# An antibody Fv against bacterial sulfite reductase

The starting design is an antibody Fv whose heavy chain (HC) rests on the strands and helices of a bacterial sulfite reductase, while its light chain (LC) meets the target's loops. All structures and binding effects here are predicted by computer rather than measured.

Target sequence: MADKMSVEAIADAMFNIVKQYAGKKRYKAGDLTKEILSTYGDKVDKQDCKTAIRTLMDSGRCIYGYAGGSFIALPGTEGAAKG

Starting design: VH: QVQLVQSGAEVKKPGSSVKVSCKASGYTDPYYDISWVRQAPGQGLEWMGRIILVIDTANYAQKFQGRVTITADKSTSTAYMELSSLRSEDTAVYYCARSDFLDLDYEDFGYWGQGTTVTVSS VL: QSVLTQPPSASGTPGQRVTISCSGSSSNIGAGDVNWYQQLPGTAPKLLIYDNDNRPRGVPDRFSGSKSGTSASLAISGLQSEDEADYYCAADDDSLEGDVFGGGIKLTVL

The predicted pose of the binder on its target:
Amino acid sequence: MADKMSVEAIADAMFNIVKQYAGKKRYKAGDLTKEILSTYGDKVDKQDCKTAIRTLMDSGRCIYGYAGGSFIALPGTEGAAKG
Amino acid sequence: QVQLVQSGAEVKKPGSSVKVSCKASGYTDPYYDISWVRQAPGQGLEWMGRIILVIDTANYAQKFQGRVTITADKSTSTAYMELSSLRSEDTAVYYCARSDFLDLDYEDFGYWGQGTTVTVSS
Amino acid sequence: QSVLTQPPSASGTPGQRVTISCSGSSSNIGAGDVNWYQQLPGTAPKLLIYDNDNRPRGVPDRFSGSKSGTSASLAISGLQSEDEADYYCAADDDSLEGDVFGGGIKLTVL
Repeated sequence: MADKMSVEAIADAMFNIVKQYAGKKRYKAGDLTKEILSTYGDKVDKQDCKTAIRTLMDSGRCIYGYAGGSFIALPGTEGAAKG
Repeated sequence: QVQLVQSGAEVKKPGSSVKVSCKASGYTDPYYDISWVRQAPGQGLEWMGRIILVIDTANYAQKFQGRVTITADKSTSTAYMELSSLRSEDTAVYYCARSDFLDLDYEDFGYWGQGTTVTVSS
Repeated sequence: QSVLTQPPSASGTPGQRVTISCSGSSSNIGAGDVNWYQQLPGTAPKLLIYDNDNRPRGVPDRFSGSKSGTSASLAISGLQSEDEADYYCAADDDSLEGDVFGGGIKLTVL
């Protein structure tokens, strides 16, 4: 029953958090990882979360953002850097 | 593992400038900052500024605005801090420190150089 | 004066639990995450706690961090003589657009 989530499913969940909270809360890699670990428990682990974040950044679904600190941003939003 | 190695100690006269280097070795990607932090004898840590490598942008603490310039050379993995118009109050150990945005295992920033002592005296 | 406020010193005996405080404001600790640095005499600072409560690899689990509101705490359980050092809190400050440090606290192990 407690199947492991794929890296792609973790990345989609992380993307949805970033999208939902764009303009409201800035998420660092650690923040996203903590939220995913809290939400999905033993279906995920920290290494898969790191891989998922790297996938989001490498694909351009998310990019580096800076506004008083570094965060994971959607392209074309306030604070997002050009990747 | 990333290591930060700084240039050697300097003795300077008031009114001159100093340029300290900080060379990174090991794997690096563009998602990190290099900060410069100084510590006068017997005093605490004082943040001077940083360079954000991915956007090639530096920002500085207000106290140092106009006197400090932070740059980086990506081809040599070396960051630089230049402090001008030196005064005796600038006598300190100067550290570079790295913040790694995506590295969850090393805090994202456990990397400090060994420090560079700058002594300003007449 | 430091933007983040720490008491100048603290002391404890081996085996005790000590708590080191750091007070800030809504523009720094209240808005973001807190890091802690340990500085042994004559050495560069070392990251001890990042993002409020995470330990880097190699930091013993007797070190723990927490944050509440605009304040942060570092707890050291099972105090050892090698824990005698200066401890700094740090955070990004939205108003100053940069990082800020506490004044540091000298921990003496008696």

Numbering is sequential along each chain, and residues without HC or LC belong to the target. HC Y31, HC I52, HC V54 and HC F101 surround Y64, while HC L102 and HC L104 lie against helices. Salt bridges join HC D29 to R54, and LC D33 and LC D51 to K28.

## The light-chain loops

LC D53, in CDR-L2, has no lasting contact with the target. What does LC D53Y do?

Result: Predicted binding is about the same, and the starting design stays. The tyrosine finds no partner either.

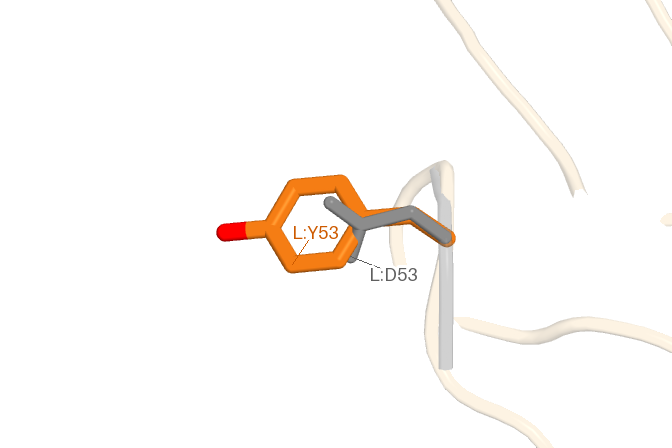
LC D53Y, with the old side chain gray and the new one orange; target residues, blue in close-ups, are too distant to appear. Dashes in these pictures mark polar contacts in a single prediction; only those that persist from model to model count as bonds in the text.

LC D33, in CDR-L1, forms a salt bridge with K28. How does LC D33H fare?

Result: The mutant comes out about level in the prediction and is set aside. The bridge disappears, while HC L102 gains contact with R54. LC D51 still pairs with K28, which may cushion the loss.

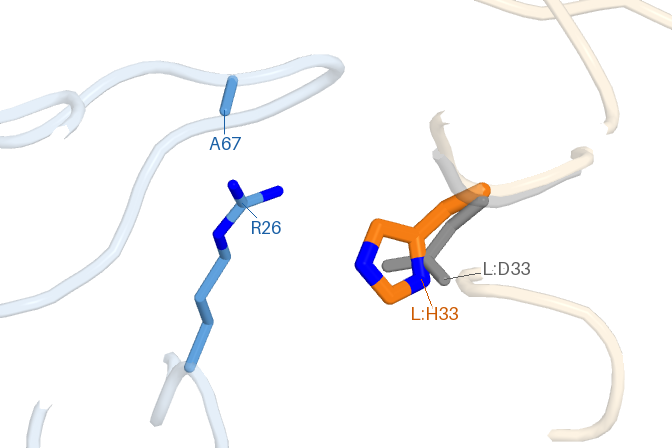
LC D33H, with target R26 and A67.

LC D92, in CDR-L3, rests against G68. What follows from LC D92Y?

Result: The modelled interface improves, making this the best design so far. The tyrosine covers both A67 and G68, and a broad ring probably suits these small residues better than a charged group does. Elsewhere, HC L102 settles against K50 and LC D51 against K28.

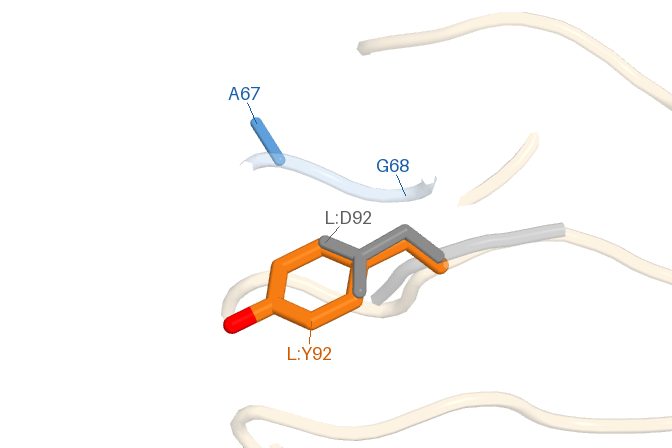
LC D92Y, with target A67 and G68.

Neither LC G32 nor LC G98 steadily touches the target. What happens with LC G32Y/G98A?

Result: Predicted binding hardly changes, so neither mutation is kept. LC Y32 reaches R26 and A67, while LC A98 has no partner. Hydrogen bonds also appear from HC D33 to Y64 and LC D99 to Y66. The added contacts leave the flat outcome unexplained.

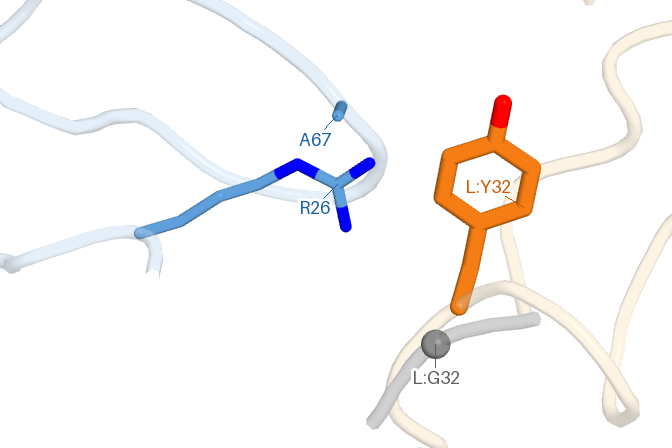
LC G32Y, with target R26 and A67.

## CDR-H3 and the hydrophobic patch

HC F101 nestles among I53, M57, Y64, S70, F71 and I72. What is the effect of HC F101H?

Result: This mutant is expected to be a weaker binder. Histidine hydrogen-bonds to Y64 and S70 but loses the rest of the patch, suggesting that polar bonds cannot replace the nonpolar packing here.

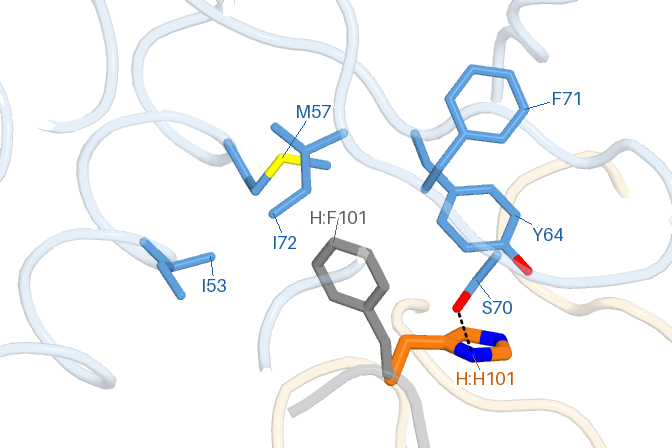
HC F101H, with target I53, M57, Y64, S70, F71 and I72.

While HC F101 occupies that patch, HC Y106 hydrogen-bonds to G30 and D31. How does HC F101V/Y106I compare?

Result: The prediction is roughly a tie, and the pair is set aside. Valine reaches only Y64 and S70, and HC I106 makes no steady contact. New hydrogen bonds from HC Y31 to the backbone of M57 and D58 may compensate.

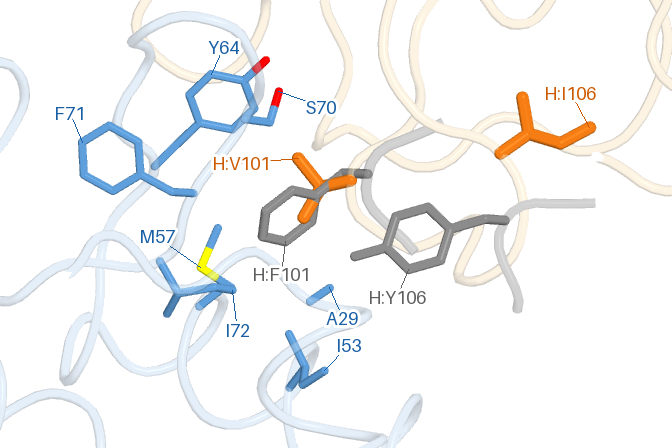
HC F101V/Y106I, with target residues including M57, Y64 and S70.

With HC F101 still on the patch and HC Y106 still bonded to G30 and D31, what does HC F101L/Y106K do?

Result: It comes out ahead in the prediction, and both mutations carry forward. Leucine retains M57, Y64, S70 and F71, whereas the lysine has no lasting partner. Hydrogen bonds form from HC Y31 to the D58 backbone, HC D33 to Y64 and LC D99 to Y66. Leucine may fill the patch while letting its neighbours settle, but neither mutation can be credited alone.

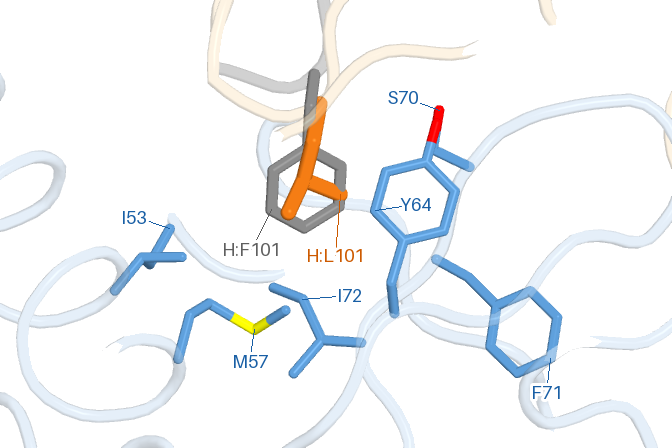
HC F101L, with target I53, M57, Y64, S70, F71 and I72.

## Around target G68 and along CDR-H3

LC G32 still lacks a steady contact. How does LC G32Y fare by itself in this design?

Result: Predicted binding is stronger, and the mutation joins the best design so far. The ring lies over A67 and G68, probably supplying surface that glycine cannot, although LC Y92 releases A67 and LC D99 loses its bond to Y66. The earlier tie could reflect either LC G98A or the different CDR-H3.

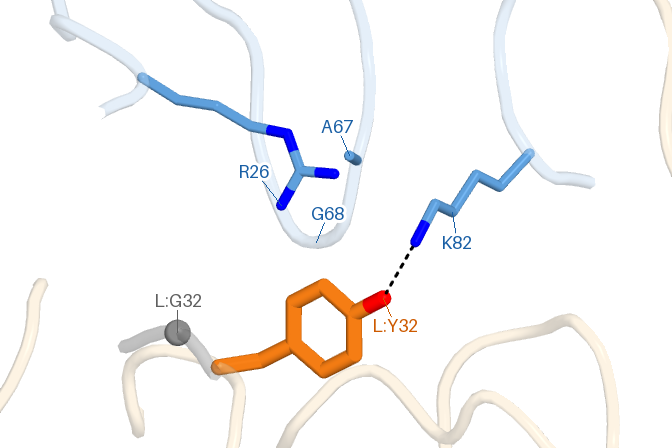
LC G32Y, with target R26, A67, G68 and K82.

HC L101 now touches A29, M57, Y64 and S70, and LC D94 forms a salt bridge with K82. What comes of HC L101F/LC D94S?

Result: The modelled interface deteriorates. Phenylalanine trades A29 for F71 and I72, serine loses the bridge, and HC Y31 loses its hold on Y64 and the D58 backbone. Either the bulkier ring or the missing charge could be responsible.

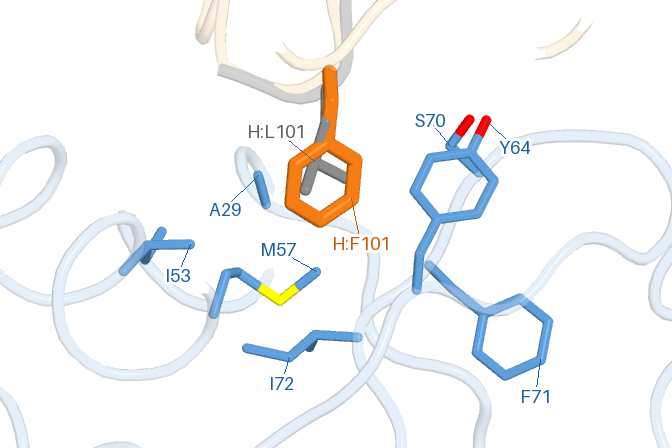
HC L101F, with target residues including A29, M57, Y64 and F71.

LC Y32 covers A67 and G68. What does LC Y32L change?

Result: The mutant comes out behind in the prediction. Leucine only grazes R26 and A67, and although LC Y92 picks up Y66 and A67, HC I52 loses Y66 and HC L101 loses A29. Hydrophobicity alone seems insufficient here.

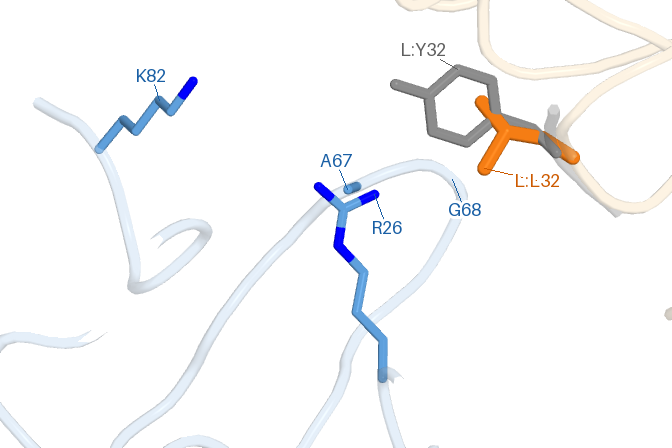
LC Y32L, with target R26, A67, G68 and K82.

HC L102 lies along K50, I53 and R54 on a target helix. How does HC L102I compare?

Result: Predicted binding is weaker. Isoleucine touches the same residues, so the contacts offer little explanation. Branching nearer the backbone may nudge the loop, since HC L101 exchanges A29 for F71.

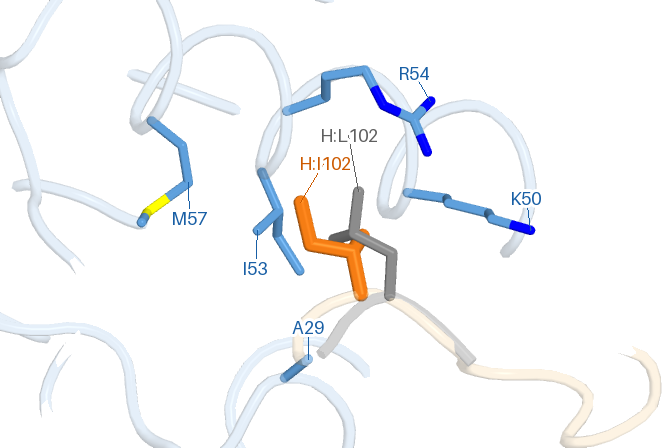
HC L102I, with target A29, K50, I53, R54 and M57.

LC Y32 remains against A67 and G68. What happens with LC Y32N?

Result: A weaker binder is expected. Asparagine merely brushes both residues, while LC Y92 again gains Y66 and A67 and HC L101 loses A29. Like leucine, it probably lacks the ring's reach and flat face.

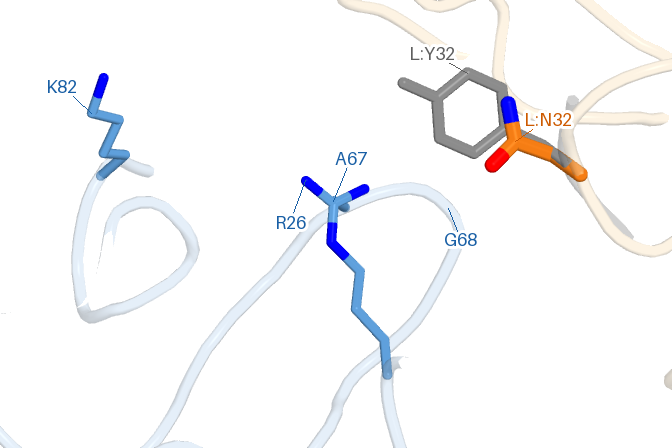
LC Y32N, with target R26, A67, G68 and K82.

LC Y92 now contacts G68, K82 and G83 and hydrogen-bonds to the K82 backbone. What is the effect of LC Y92W?

Result: The modelled interface deteriorates. Tryptophan sits on Y66, A67 and G68, giving up K82 and G83, and LC Y32 loses G68. The larger ring may crowd that neighbour as well as sacrificing the hydrogen bond.

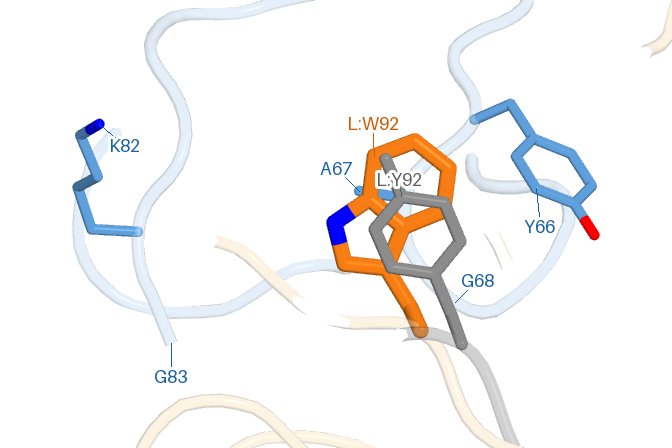
LC Y92W, with target Y66, A67, G68, K82 and G83.

## CDR-H1 and CDR-H2

HC Y32 makes only glancing contact with Y64. What does HC Y32R do?

Result: Predicted binding is far weaker. Arginine finds no steady partner, and the Fv shifts on the target. HC Y31 loses Y64 and its bond to the D58 backbone, and HC L101 loses A29. The tyrosine may support the loop's shape.

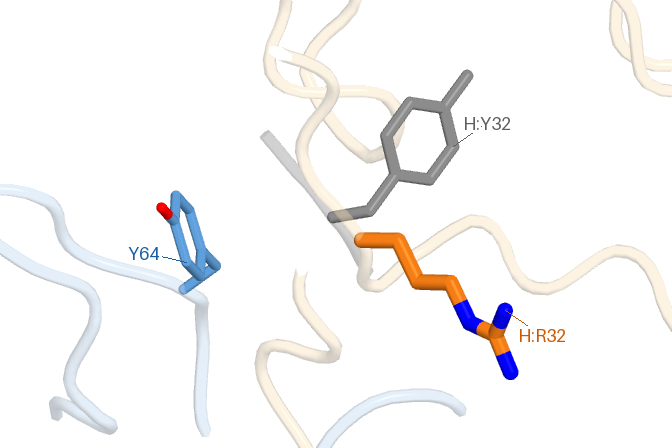
HC Y32R, with target Y64.

HC Y32 skims Y64, and LC G98 skims G83. How does HC Y32P/LC G98A fare?

Result: It comes out far behind in the prediction. Neither new residue holds a contact and the Fv shifts, losing the bridge from HC D29 to R54 and the bond from HC Y31 to the D58 backbone. The arginine mutant makes loss of the tyrosine a plausible cause, though LC G98A may contribute.

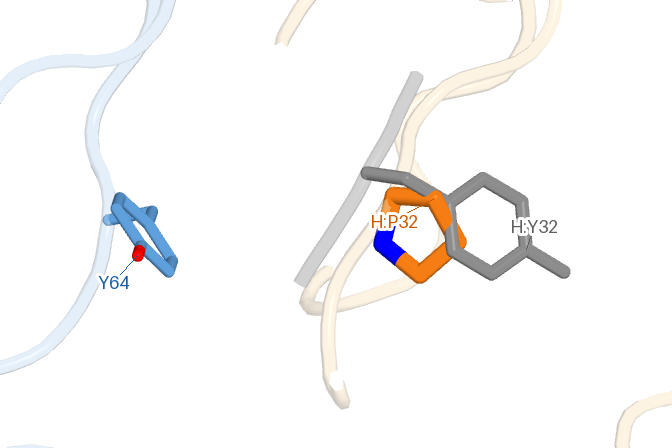
HC Y32P, with target Y64.

HC R50 leans on Y66 and hydrogen-bonds to it, while HC I55 lightly touches Y64, A80 and A81. What follows from HC R50D/I55L?

Result: The mutant is expected to be a weaker binder. Leucine settles against Y64, but the short aspartate scarcely reaches Y66. That loss may outweigh the gain, although the two effects are not separated.

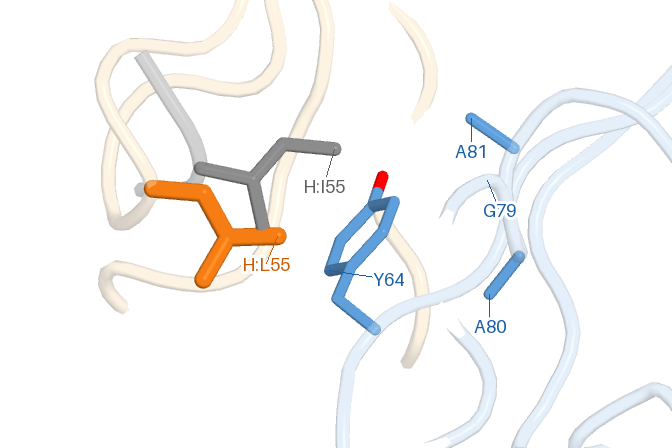
HC I55L, with target Y64, G79, A80 and A81.

## The whole interface

The best design overall carries HC F101L/Y106K and LC G32Y/D92Y, and is expected to be a far stronger binder than the start.

Its sequence: VH: QVQLVQSGAEVKKPGSSVKVSCKASGYTDPYYDISWVRQAPGQGLEWMGRIILVIDTANYAQKFQGRVTITADKSTSTAYMELSSLRSEDTAVYYCARSDLLDLDKEDFGYWGQGTTVTVSS VL: QSVLTQPPSASGTPGQRVTISCSGSSSNIGAYDVNWYQQLPGTAPKLLIYDNDNRPRGVPDRFSGSKSGTSASLAISGLQSEDEADYYCAAYDDSLEGDVFGGGIKLTVL

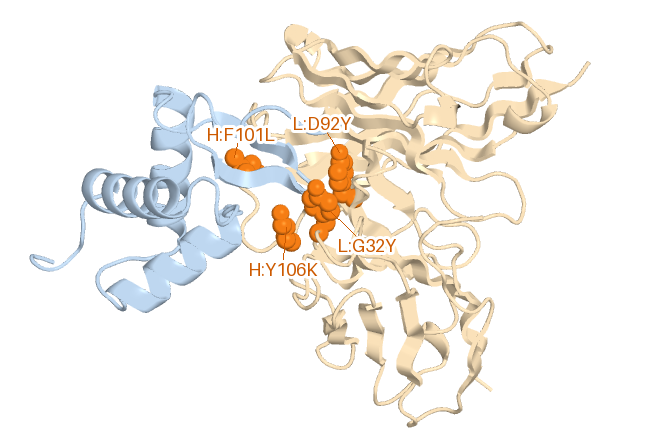
The final complex, with the target pale blue, the binder pale orange and side chains that differ from the start as orange spheres.

The predictions favor a nonpolar side chain at HC 101 against M57 and Y64, with leucine doing best when accompanied by HC K106. They prefer leucine to isoleucine at HC 102 along the helix. Tyrosines suit both LC 32 and LC 92, which together cover A67, G68, K82 and G83. Around these contacts, the favored design keeps HC Y31 on Y64, HC R50 on Y66, and aspartates facing K28, K46, R54 and K82, although the bridge from LC D33 appears dispensable in the starting design.

The predictions argue against histidine at HC 101, leucine or asparagine at LC 32, and tryptophan at LC 92. Above all, they favor leaving HC Y32 in place: it hardly meets the target, yet both mutants that replace it shift the whole Fv.